Scientist: The target is Cmr5, a CRISPR type III-B/RAMP module-associated protein from Campylobacterales: MSKARIEKYIPEAIKVLNASFSDGIIPKAYNGYISSFGASIVQSGLKPTLALFENKNAQTKEDKSYLSKLILKILPNTQGESLLYYVLENQAKEELLKEEIIDIAIALKLSIRTFKLKD

The starting design is a 66-residue minibinder: SKEFIKFKIKIYKSMIEVVLEKLAYFKKKVAKGENVPYYERKIAKGEKVLSKLLKQLEYLQELYNQ

Predicted starting complex, target first:
């Protein structure tokens, strides 16, 4: 996993973040959510992580499923509302998607620090 | 361990629920006559996804009960 590979997503990550948080202020919780998302993929795998983050019954301060929606918007040539379903529908390329999704999550982590965070 | 198998069962049930919701949505679109060839392809693919998930869930449930 190279720094150059991750950095290619940064312009699109910033574009998506600007469109999604139009006041330029991002809830601070997403910083932690991005980190735990990456760790969970390493520990539990891609599909379990997406199932956990897209769980409608989660009682969290901010909507974790919104993180997976942001990632889907950054991922090239994709449509739909659920990253989990996209992965389930494209299982033949799951390992490539896993690598791409991790790179995008890291790019989001780096990009979010160009924004003001709120509690 | 049985706790790890129980966790995977929970995850597979959650994924199956998502696929069932998507299939219901696609079938609703076909019933309305909206972009029928597209949604029929989505239904066929979604049913293959569902079949694989159900087989894996069945395996996990058998393993849990050993």

How does it sit?

Colleague: Every structure and outcome here is computed, not measured. Binder helix 1 lays F7, I11 and M15 across target K47, P48, A51, L52, L84 and L88. Its V18, V19, K22 and F26 gather around target Y85, and its E21 pairs with target K56. Helix 2 reaches target L88 and E89.

Scientist: Binder K22 and F26 both rest against target Y85. What does a round with K22→G + F26→Y do?

Colleague: Predicted affinity falls, so the start remains the parent, the design that mutations build on. Y26 keeps the contact and binder S14 gains a hydrogen bond to target A51's backbone, but G22 only grazes Y85. Glycine may cost packing and helix stability, though neither mutation is isolated.

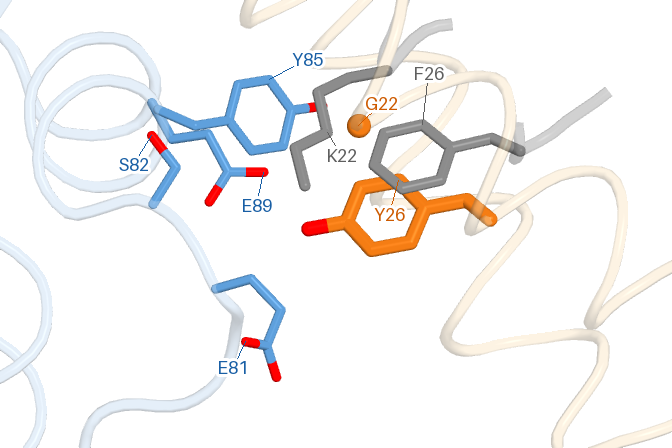
K22→G + F26→Y near target Y85, with old side chains gray, new ones orange and target residues blue. The close-ups each come from a single predicted structure, whose polar contacts are dashed; some don't hold up in repeat predictions, and the text doesn't count them.

Scientist: Binder I11 nestles against target P48, A51 and L52. What about I11→W?

Colleague: It scores far below the parent, and no reliable bound arrangement emerges. Tryptophan is probably too bulky for this spot.

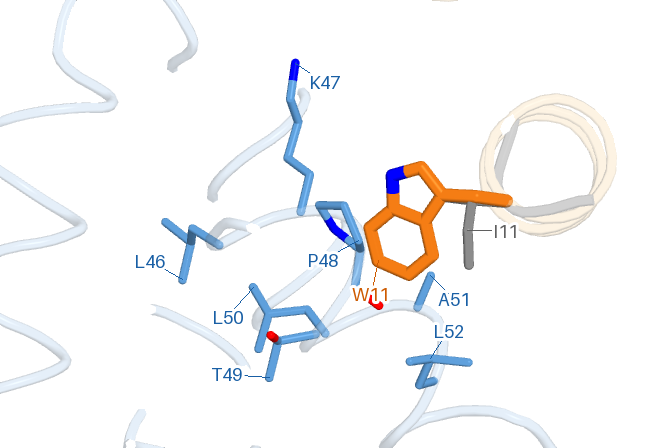
I11→W laid onto the parent's pose, near target P48, A51 and L52.

Scientist: On helix 2, K42 forms a salt bridge with target E89. And K42→S?

Colleague: That is expected to reduce affinity sharply. The binder's placement becomes uncertain, plausibly because short, neutral serine cannot replace the charge pair.

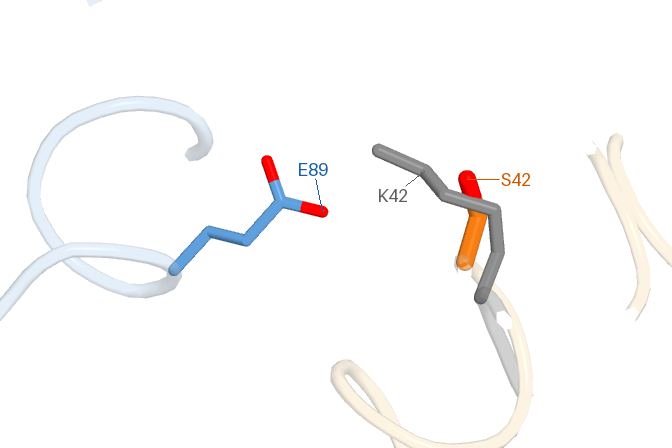
K42→S beside target E89.

Scientist: L53, on the same helix, just brushes target L88. How does L53→Y fare?

Colleague: It is predicted to be very damaging. There is no dependable complex to inspect, but the larger ring may crowd the interface or the binder's own helices.

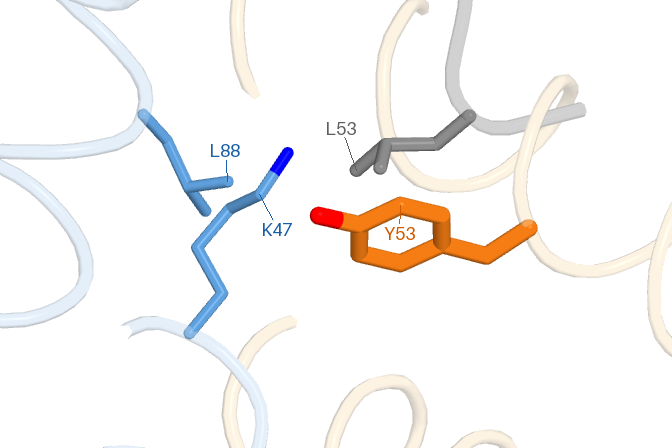
L53→Y near target K47 and L88.

Scientist: Back at binder K22, which lies against target Y85, what does K22→H do?

Colleague: Predicted affinity rises greatly, and this becomes the parent. H22 also lies against Y85, so the contacts alone don't explain the gain. A compact ring may fit the tyrosine better than flexible lysine does.

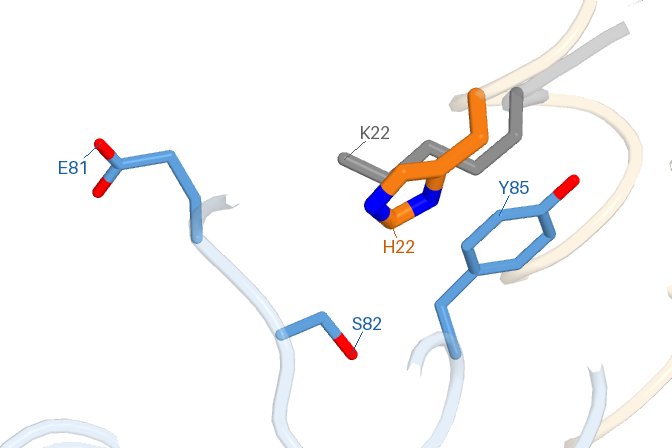
K22→H near target E81, S82 and Y85.

Scientist: In helix 1, S14 grazes target A51, while M15 meets target K47, L84 and L88. What of S14→V + M15→L?

Colleague: The pair scores far below the new parent. V14 settles against A51, but L15 keeps only L84 and L88. Losing methionine's reach may be responsible, although valine, which suits helices poorly, could contribute.

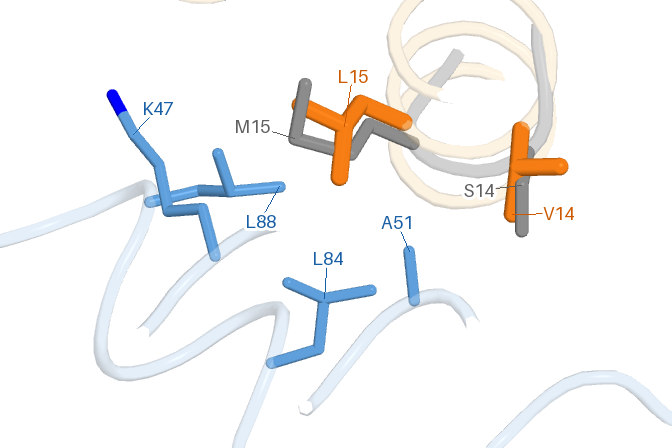
S14→V + M15→L near target K47, A51, L84 and L88.

Scientist: And M15→I alone, at that same contact with target K47, L84 and L88?

Colleague: Predicted affinity drops steeply. I15 retains only L88; binder F7 loses target L52, and binder I11 loses A51 and L52. New contacts from binder H22 to target S82, and binder K42 to target Y85 and E89, don't compensate. The shorter, branched side chain seems to shift how the helix sits.

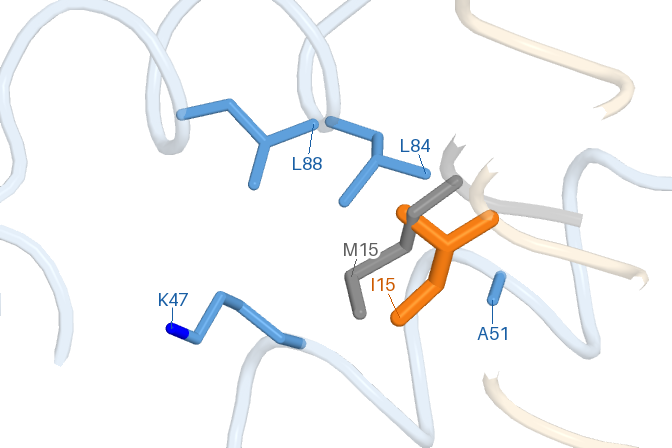
M15→I near target K47, A51, L84 and L88.

Scientist: K8 in helix 1 has no lasting contact with the target. What happens with K8→Y?

Colleague: It is expected to enhance affinity, and joins H22 in the parent. Y8 lightly touches target S44 and P48. The ring may cover the edge of that patch, though such faint contact is a tentative explanation.

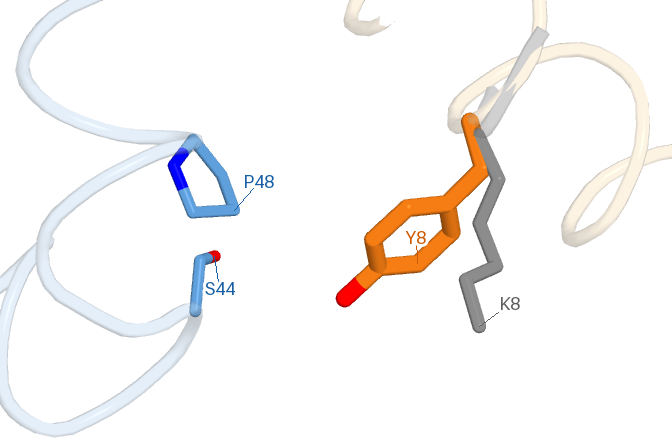
K8→Y near target S44 and P48.

Scientist: Binder F26 leans on target Y85. How about F26→G?

Colleague: A large loss of affinity is predicted. G26 no longer reaches the target, and the parent's hydrogen bond from binder Y38 to target Q79 disappears too. Removing the ring probably uncovers Y85, and glycine may loosen the helix.

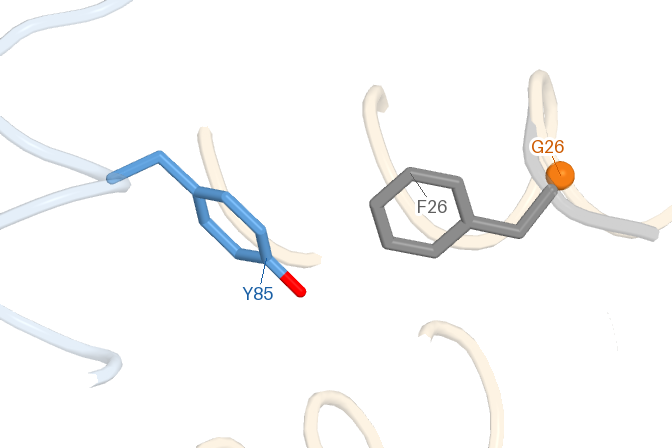
F26→G beside target Y85.

Scientist: Binder S14 now skims target A51 and N55, with F26 still on Y85. What does S14→G + F26→M give?

Colleague: This round scores far below the parent. G14 loses contact, M26 hardly reaches Y85, and binder Y38 again loses its bond to target Q79. That fits a preference for a ring at 26, but glycine may share the blame.

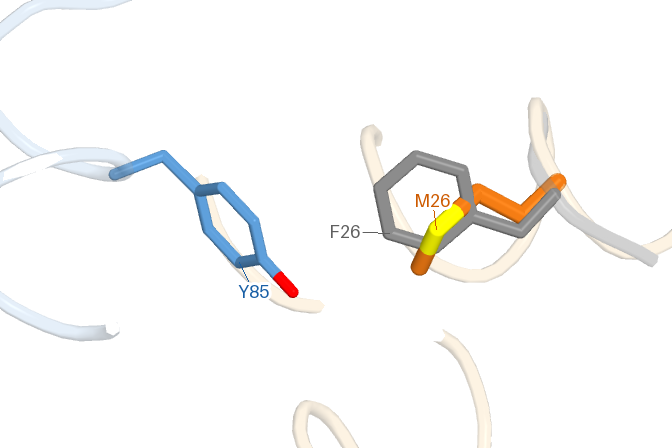
F26→M beside target Y85.

Scientist: Returning to binder I11, on target P48, A51 and L52, what about I11→M?

Colleague: It is predicted to be tolerated, with no clear gain, so I11 stays. M11 keeps the same partners. Binder Y8 and M15 now press on target P48, and Y8 hydrogen-bonds to target S44's backbone. Flexible methionine presumably adapts where tryptophan cannot.

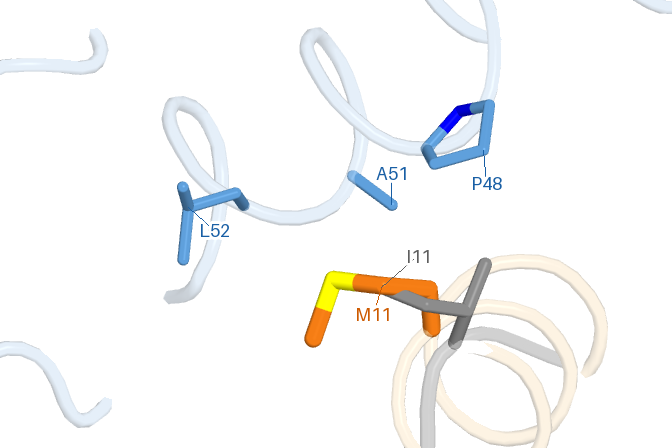
I11→M near target P48, A51 and L52.

Scientist: Binder F7 contacts target L52, and binder K45 lies along target E89. And F7→W + K45→V?

Colleague: Predicted affinity is about level, and neither is kept. W7 sits on target P48 instead, V45 still meets E89, and binder L53 loses its contact with target L88. The charge at 45 looks dispensable, unless the two effects cancel.

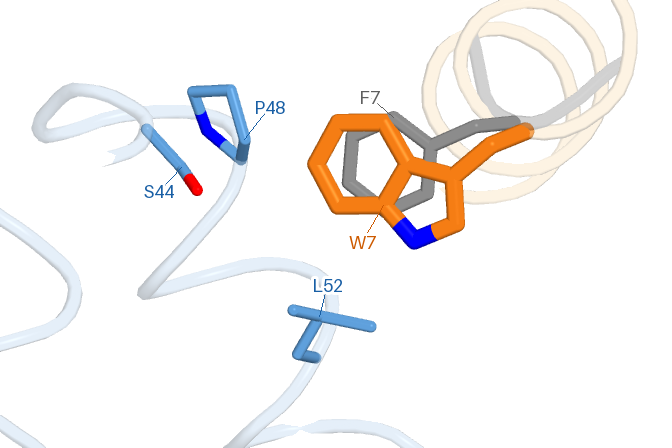
F7→W near target S44, P48 and L52.

Scientist: What does K42→R do at the binder's salt bridge with target E89?

Colleague: It scores alongside the parent, which keeps K42. Arginine makes the same bridge. Together with the serine result, this suggests that a long, positive side chain is what matters.

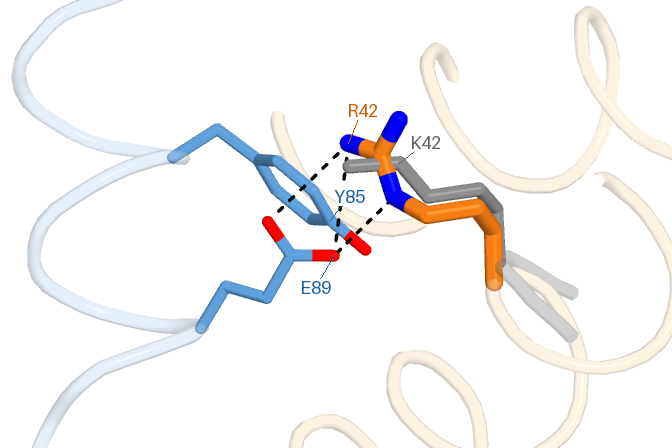
K42→R near target Y85 and E89.

Scientist: E62 in helix 2 makes no persistent target contact. How does E62→N fare?

Colleague: Expected affinity is essentially unchanged, and E62 stays. N62 is also clear of the target, which probably explains the indifference.

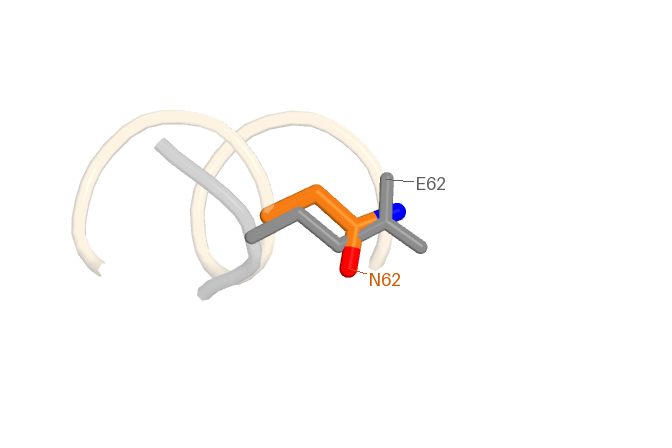
E62→N, with no target residue close enough to draw.

Scientist: G46 in helix 2 sits just within reach of target Y85. What about G46→F?

Colleague: It is predicted to be severely damaging, leaving no trustworthy placement. Glycine may allow a close approach that a phenyl ring blocks.

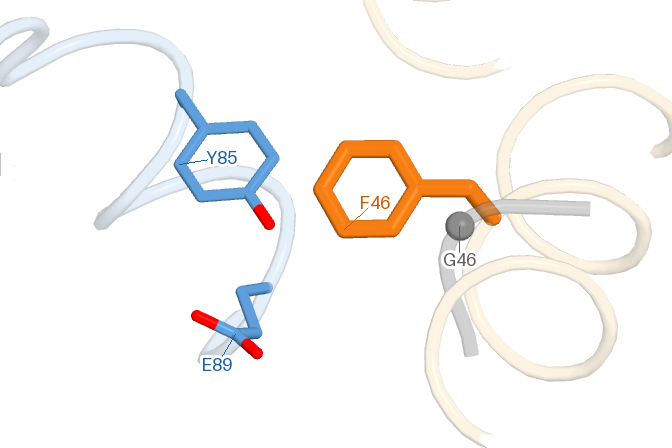
G46→F near target Y85 and E89.

Scientist: In helix 1, K10 has no regular target partner, and S14 skims target A51 and N55. What does K10→Y + S14→L do?

Colleague: The pair is predicted to be advantageous, and both are carried forward. Y10 hydrogen-bonds to N55, while L14 fits against A51 and N55. The added polar contact and leucine's larger, helix-friendly side chain could each help, but their contributions can't be separated.

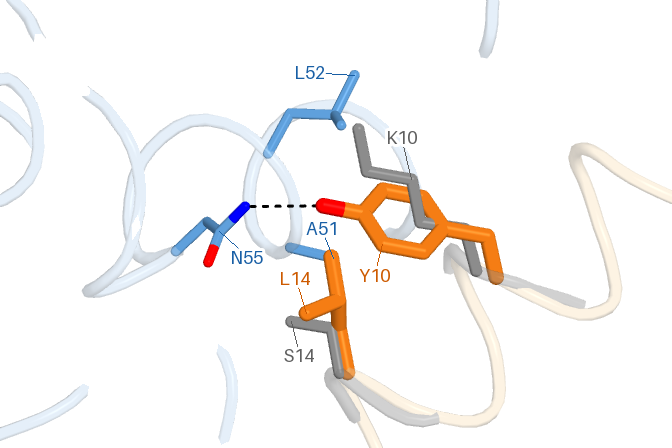
K10→Y + S14→L near target A51, L52 and N55.

Scientist: Which design comes out best overall?

Colleague: The one carrying K8→Y + K10→Y + S14→L + K22→H. It scores far above the start, with a confidently predicted interface: SKEFIKFYIYIYKLMIEVVLEHLAYFKKKVAKGENVPYYERKIAKGEKVLSKLLKQLEYLQELYNQ

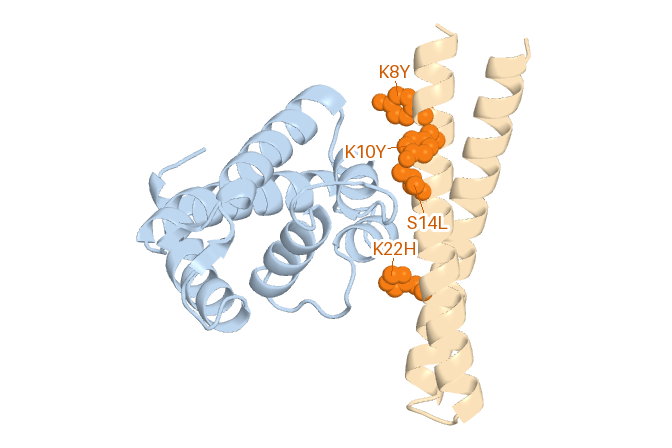
The final complex, with the target pale blue, the binder pale orange and side chains that differ from the start as orange spheres.

Scientist: So what does this target want from a binder?

Colleague: The predictions favor a closely fitted hydrophobic face on helix 1: isoleucine or methionine at 11 against target P48, A51 and L52, and methionine at 15 spanning target K47, L84 and L88. Around target Y85 they favor rings, histidine at 22 and phenylalanine at 26. Opposite target E89 they favor lysine or arginine at 42.

Nearby, tyrosine at 8 improves predicted affinity, as does tyrosine at 10 combined with leucine at 14. Binder V18, V19, E21, Y38 and V49 also make contacts, but no round tests alternatives.

The predictions argue against large rings at 11, 46 and 53, isoleucine and possibly leucine at 15, glycine at 26, and a short, uncharged side chain at 42.